# Side-chain swaps in a nanobody against a halobacterial Amphi-Trp protein

Target, an Amphi-Trp domain-containing protein from Halobacteria (possibly a single domain of it): MTTRIERSFRGISERLVVRYLTNLGGERIAKDTVEGEDWTATFSSETVAIGPSLTLTEVTIVFEEEGESEGKDEGESGETNSDTDDSLESLVDKFAQKAMRAGG

Starting nanobody: QVKLQQSGGGLVQPGGSLRLSCAASESLSSNSVMGWYRQAPGNQRELVATIDGDGDTYYADSVKGRFTISRDNAKNTVYLQMNNLEPGDTAVYYCNLLLPHPSGPSERYWGQGTQVTVSS

In silico complex, binder last:
Amino acid sequence: MTTRIERSFRGISERLVVRYLTNLGGERIAKDTVEGEDWTATFSSETVAIGPSLTLTEVTIVFEEEGESEGKDEGESGETNSDTDDSLESLVDKFAQKAMRAGG
Amino acid sequence: QVKLQQSGGGLVQPGGSLRLSCAASESLSSNSVMGWYRQAPGNQRELVATIDGDGDTYYADSVKGRFTISRDNAKNTVYLQMNNLEPGDTAVYYCNLLLPHPSGPSERYWGQGTQVTVSS
């Protein structure tokens, strides 16, 4: 299991990042931080030059797993589709789907 | 390495007020997040309120309008003013510090906890 994942997305805003993370069960706890039941996402943005007169916004998000207060155990794992896939990787995939659709 | 010392708490009647304090042992960076979480017996720990280094505040819906978080940077101390307390506010309250790191795991520190009991 991966405990920390960093991803960057171009063409979205920090406001959209917060909205997508909140829709995935998070609560905003700081200007740059959203916290879910067993995860934390910290984000930052910067302007990136991609040509002589061209820039765009790149948002970098660090997703981290909060493992200390879990009520789950290994015996509960039944691999079923959709609603039981709640790993950090699954969270990041769900977020990325939203972010790619908005950017594209 | 950062120590969080809590004070305040106790027993009050419904409608009463309490003020919690939490002092950090070190000056904290502008990207630090301090706040309060609470845990009642048999429940998961839940967010109450946070304040970031810029002074922006965030509250759980259940406490909005009744609780106020504030920060005294000169004393490295965060305060939670709790007004119009209800029996549902009964819990152990924990001060928390979150320090994000760009190239490593974020650090999280907890205070020792203080009991708040709202009962007639």
């Amino acid at each position: 299991m991966t405990t920390r994942i960093e991803r960057s997305f171009r063409g979205i805003s920090e406001r959209l990042v917060v909205r997508y993370l909140t829709n995935l069960g998070g609560e905003r706890i700081a200007k740059d931080t959203v916290e879910g039941e067993d995860w934390t996402a910290t984000f930052s943005s910067e302007t990136v030059a991609i040509g002589p007169s061209l820039t765009l916004t790149e948002v970098t998000i660090v997703f981290e797993e909060e493992g200390e207060s879990e009520g789950k155990d290994e015996g509960e794992s039944g691999e079923t589709n959709s609603d039981t896939d709640d790993s950090l990787e699954s969270l990041v995939d769900k977020f990325a789907q939203k972010a790619m659709r908005a950017g594209g | 390495q950062v120590k969080l010392q809590q004070s305040g708490g106790g027993l009050v009647q419904p409608g009463g007020s309490l003020r919690l304090s939490c002092a950090a042992s070190e000056s904290l960076s502008s990207n630090s997040v301090m706040g309060w979480y609470r845990q009642a017996p048999g429940n998961q720990r839940e967010l109450v309120a946070t304040i970031d280094g810029d002074g922006d505040t965030y509250y759980a819906d259940s406490v909005k309008g009744r609780f106020t978080i504030s920060r005294d940077n000169a004393k490295n101390t965060v305060y939670l003013q709790m007004n119009n307390l209800e029996p549902g506010d009964t819990a152990v309250y924990y001060c928390n510090l979150l320090l994000p790191h760009p190239s490593g795991p974020s650090e999280r520190y907890w205070g020792q906890g203080t009991q708040v009991t709202v009962s007639s």

The site is mostly strand and largely charged. The nanobody's CDR2 meets target residues R28 to K31, its CDR3 reaches R4, E35, E64 and E66, and its framework touches I29, E35 and E37. Numbering runs sequentially along each chain and follows no antibody scheme.

Every structure and binding effect described here is computed, not measured. All swaps are in the binder, and each candidate is built on and compared with the reference, the best design so far.

## L98→H and H101→D

With L98→H and H101→D applied, predicted binding is greatly reduced. In the reference, these CDR3 residues only graze the target, L98 at I29, T33 and T40, and H101 at R4. The candidate has no reliable pose, and such light contacts do not explain the loss.

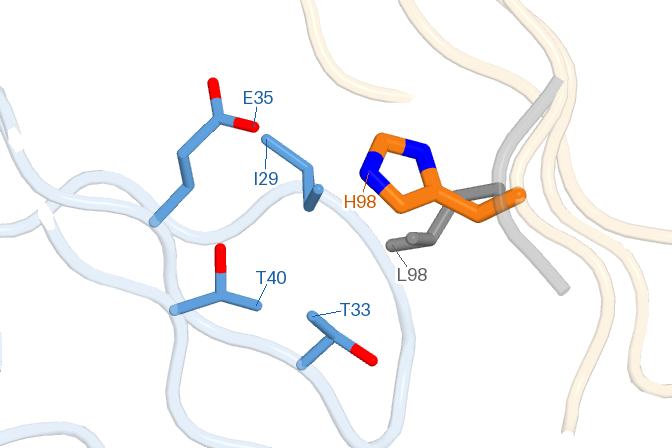
L98→H overlaid on the reference pose near target I29, T33, E35 and T40, with the old side chain gray, the new one orange and target residues blue. Here and below, any dashes link polar atoms that lie close in one sampled model; only those that persist from model to model count as bonds in the text.

## V33→S and L98→Y

V33→S with L98→Y sharply weakens predicted binding. Binder V33, in CDR1, rests against target A30. Serine may give up that nonpolar contact, while tyrosine adds bulk and a hydroxyl at 98. The pose is too uncertain to show which matters.

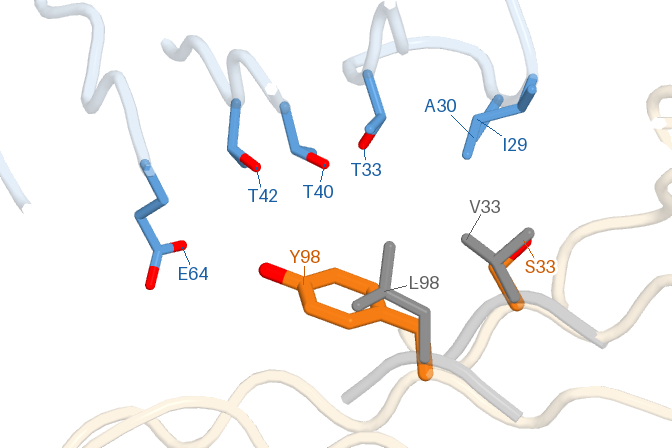
L98→Y and V33→S overlaid on the reference pose, with target I29, A30, T33 and T40.

## G104→R and R108→K

For the CDR3 pair G104→R and R108→K, modelled binding worsens greatly. Binder R108 forms salt bridges with target E35 and E66, but lysine keeps only E35. Arginine's longer, forked tip probably spans these carboxylates better. G104 brushes target R4 and E64, and R104 brushes only R4.

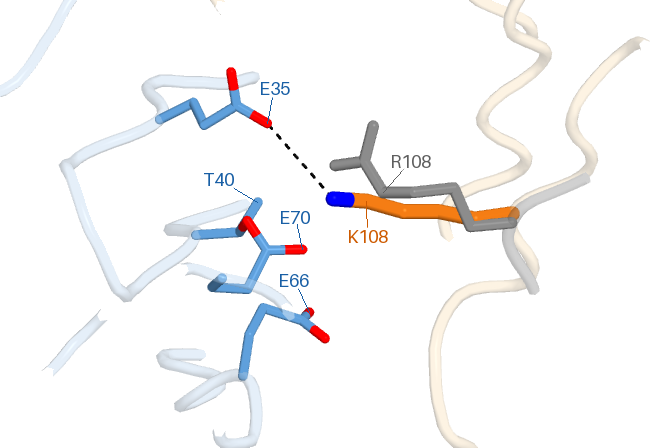
R108→K with target E35, T40, E66 and E70.

## Y58→R and R108→K

With Y58→R and R108→K applied, expected binding falls steeply. Binder Y58, in CDR2, lies along target R28, I29 and A30 and hydrogen-bonds to the K31 backbone. No dependable pose emerges. R108→K recurs in this second large loss, which makes it a suspect without isolating it.

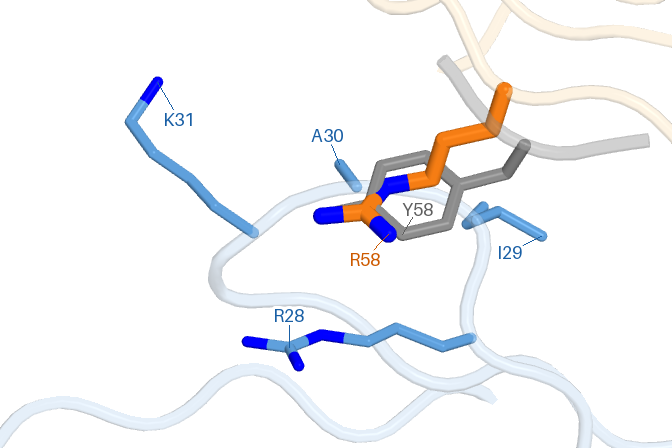
Y58→R with target R28, I29, A30 and K31.

## L98→I and G104→P

L98→I with G104→P greatly weakens predicted binding. Both original residues touch the target lightly, and the candidate cannot be placed with confidence. Proline restricts the backbone where glycine leaves it free, so a distorted CDR3 is one possible cause.

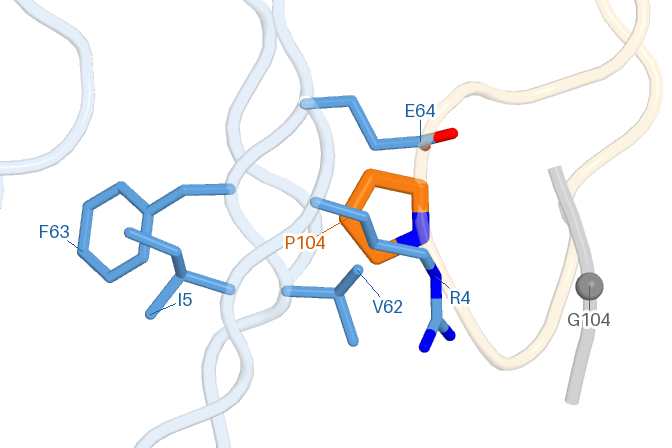
G104→P overlaid on the reference pose, near target R4, I5 and E64.

## D52→E and S106→D

For D52→E and S106→D, computed binding is far worse. Binder D52, in CDR2, skims target A30 and K31, while S106, in CDR3, hydrogen-bonds to target E64 through both backbone and side chain. The new pose is uncertain, but aspartate would plausibly replace a hydrogen-bond donor with a charge that E64 repels.

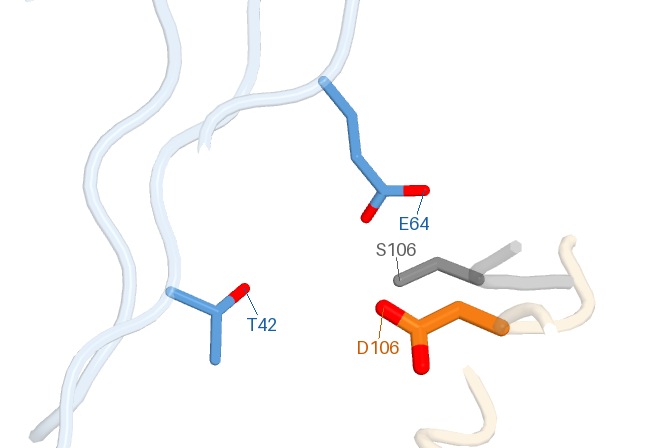
S106→D overlaid on the reference pose, with target T42 and E64.

## T57→P and L98→F

With T57→P and L98→F applied, predicted binding is enhanced. Where leucine only grazed the target, F98 packs against T40, and binder R108 now also packs against target E66. The nonpolar ring may fill the space more fully. CDR2 position 57 has no steady contact before or after, but proline could stiffen the loop, so the credit stays with the pair. Both swaps enter the reference.

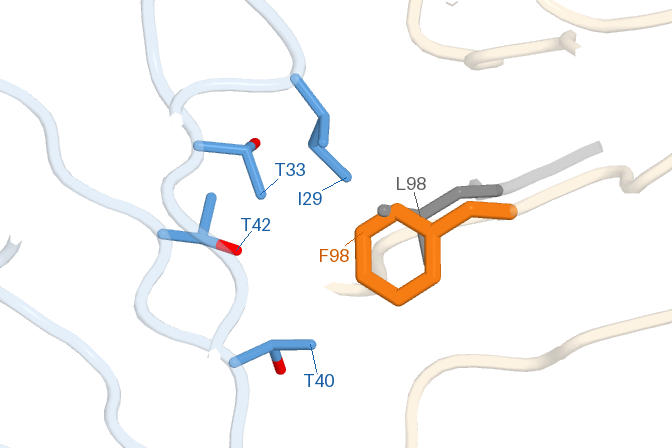
L98→F with target I29, T33, T40 and T42.

## S103→P and S106→D

S103→P with S106→D sharply weakens modelled binding, leaving no trustworthy pose. Binder S103, in CDR3, has only a glancing contact with target R4. S106→D again removes the hydroxyl that bonds to target E64, though the proline may also bend the loop unfavorably.

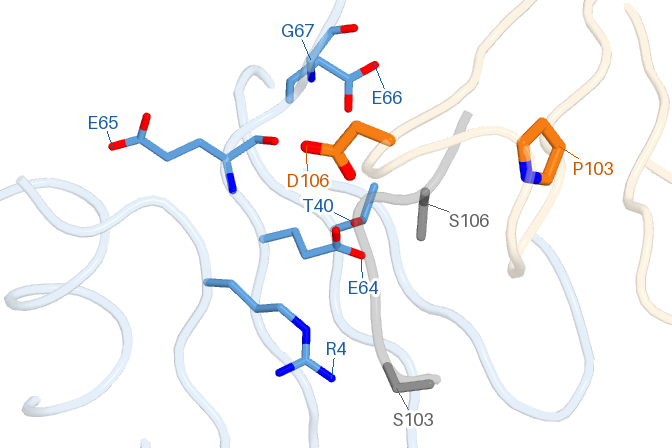
S106→D and S103→P overlaid on the reference pose, with target R4, E64 and E66.

## D52→P and G104→D

For D52→P and G104→D, predicted binding worsens greatly. Neither original residue does more than brush the target, and the candidate's pose is unreliable, so the contacts offer no explanation. Proline might disturb CDR2, or aspartate might be unwelcome near target E64.

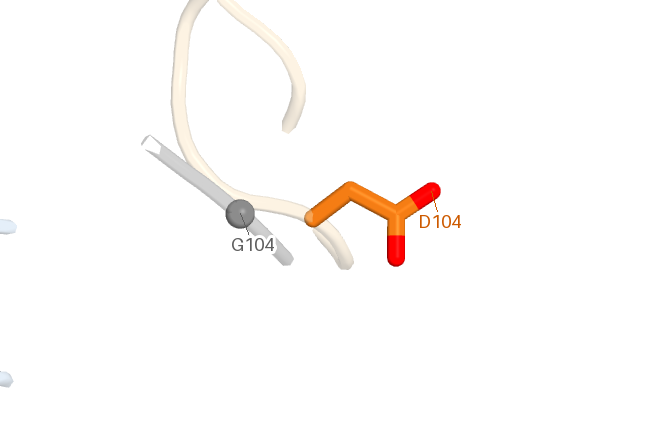
G104→D, with no target residue close enough to be drawn.

## D52→R and D54→R

With D52→R and D54→R applied, expected binding is much reduced. Binder D54, in CDR2, forms a salt bridge with target K31, and D52 sits nearby. No convincing pose is found. Reversing both charges probably turns attraction to that lysine into repulsion.

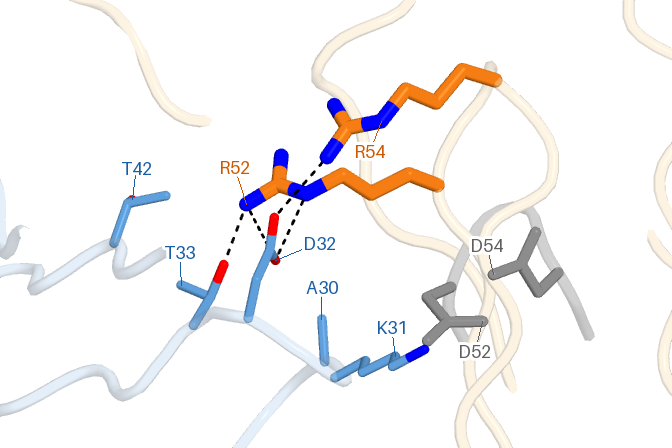
D52→R and D54→R with target A30, K31, D32 and T33.

## S106→R and R108→Y

S106→R with R108→Y greatly weakens computed binding, and the pose is uncertain. The pair removes the serine that bonds to target E64 and the arginine that bridges E35 and E66. Moving the positive charge to 106 does not appear to compensate, perhaps because these acids require a particular geometry.

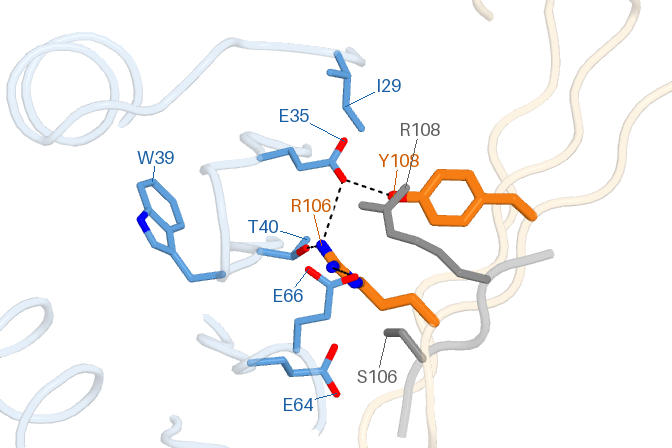
S106→R and R108→Y with target E35, W39, E64 and E66.

## P100→K and G104→R

For the CDR3 pair P100→K and G104→R, predicted binding improves. P100 only skimmed target T42, whereas K100 forms a salt bridge with target D32, an acid well suited to a long, positive side chain. R104 hydrogen-bonds to target R4 through its backbone. Elsewhere, binder V33 gains packing on A30 and D52 bonds to the K31 backbone, while framework Q44 loses its bond to target E37.

Both swaps enter the reference. Since G104→R is accommodated here, its earlier loss more likely came from R108→K, although the background also differs.

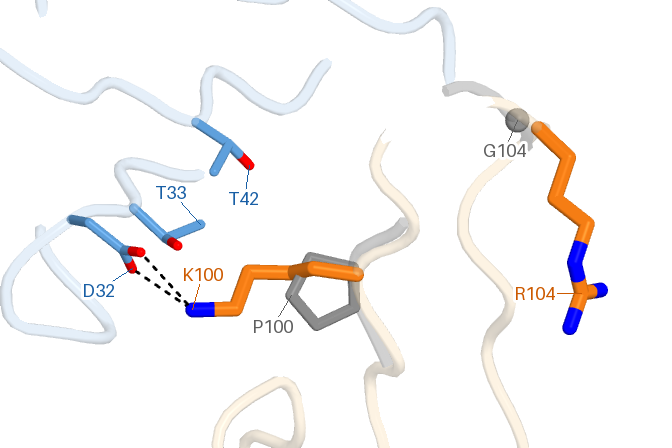
P100→K and G104→R with target D32, T33 and T42.

## D52→N and S103→N

With D52→N and S103→N applied, modelled binding drops sharply. The pose shifts: N52 bonds to target D32 in place of the contacts with A30 and K31, and N103 has no steady contact. Binder D54 ends up near the like charge of D32, Y37 loses its hold on target E35, and V33 leaves I29. New packing by binder D56 on K31 and F98 on I29 does not make up for this. Asparagine can donate hydrogen bonds, which may draw CDR2 toward a different partner.

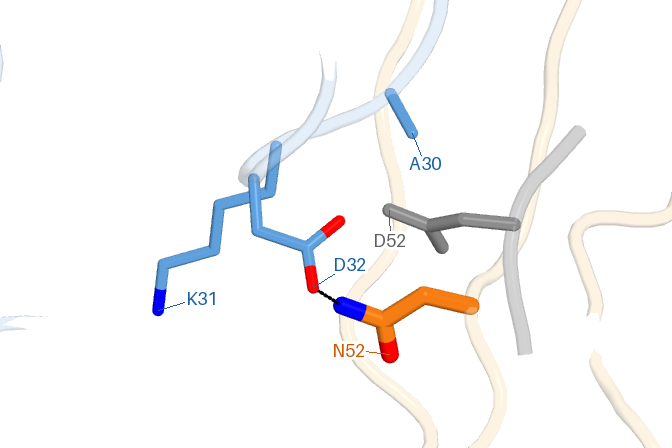
D52→N with target A30, K31 and D32.

## Y58→R and P102→E

Y58→R with P102→E leaves predicted binding about unchanged. R58 still lies along target R28, I29 and A30, but loses the K31 contacts and brings its charge close to R28. E102, in CDR3, keeps proline's backbone bond to target R4. Binder F98 gains packing on T33, while D52 loses its A30 and K31 contacts. Arginine's long stem apparently supplies enough packing, which points again to R108→K in the earlier pairing. The reference stays.

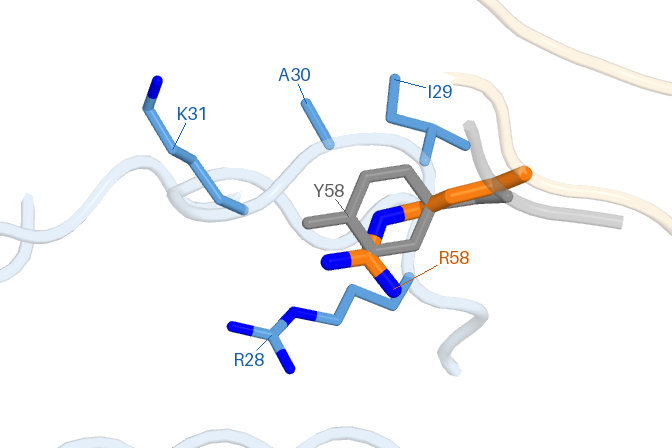
Y58→R with target R28, I29, A30 and K31.

## Y58→I and F98→I

For Y58→I and F98→I, computed binding roughly holds. I58 packs along target R28 to A30 without the K31 contacts, and I98 gives up T40, merely grazing I29 and E35. Binder V33 leaves I29. Possibly in compensation, K100 packs on and bonds to target T33, and D52 trades its earlier contacts for a salt bridge with K31. Neither aromatic ring seems essential in this background. The reference stays.

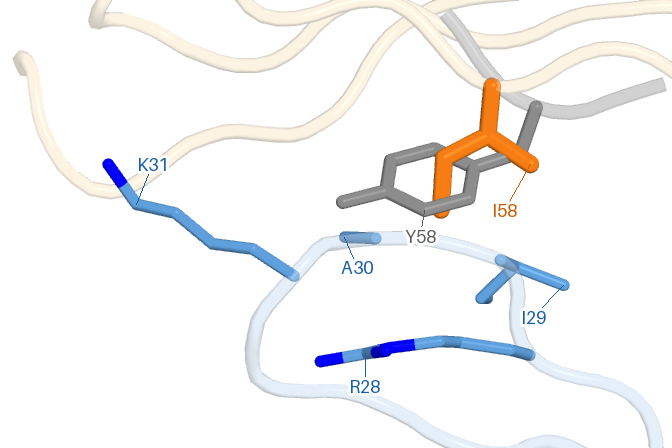
Y58→I with target R28, I29, A30 and K31.

## F98→H and S106→R

With F98→H and S106→R applied, predicted binding is greatly reduced. The swaps put a polar ring where phenylalanine packs on target T40 and a bulky residue where serine bonds to E64. With no credible pose, either could be responsible, and each has already appeared in a large loss.

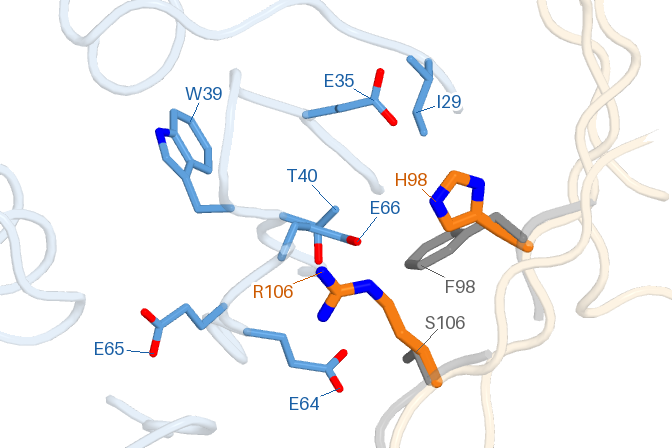
S106→R and F98→H overlaid on the reference pose, with target I29, E35, T40 and E64.

## The resulting design

The best design overall carries T57→P, L98→F, P100→K and G104→R. It is predicted to bind far better than the starting nanobody, with moderate confidence in the modelled interface.

Final sequence: QVKLQQSGGGLVQPGGSLRLSCAASESLSSNSVMGWYRQAPGNQRELVATIDGDGDPYYADSVKGRFTISRDNAKNTVYLQMNNLEPGDTAVYYCNLFLKHPSRPSERYWGQGTQVTVSS

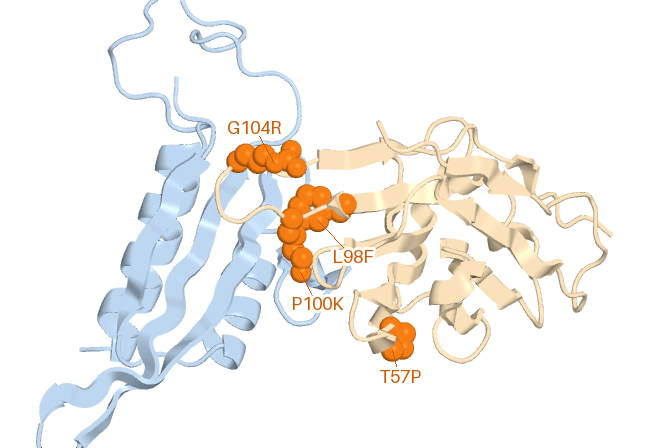
The whole final complex, with the target pale blue, the binder pale orange and side chains that differ from the start as orange spheres.

## What this target wants

Because every swap came in a pair, these preferences are inferences. At the target's acidic residues, the predictions favor binder R108 between E35 and E66, a small hydroxyl at 106 for E64, and lysine at 100 for D32. Framework Y37 also holds E35. Target R4 is met by the CDR3 backbone at 101, 102 and 104, with glutamate tolerated at 102 and arginine at 104.

Along target R28 to K31, the predictions favor keeping binder D52 and D54 beside K31, with V33, L47 and T50 packed around I29. Position 58 seems to need packing surface more than a particular residue, since tyrosine, arginine and isoleucine all serve. Position 98 does best with a nonpolar side chain: phenylalanine reaches target T40, and isoleucine can be tolerated.

The predictions argue against replacing binder D52, S106 or R108, even conservatively, against reversing the CDR2 charges, and against histidine or tyrosine at 98. Proline at 103 or 104 also appears only in large predicted losses, whereas proline at 57, away from the contacts, is part of a predicted gain.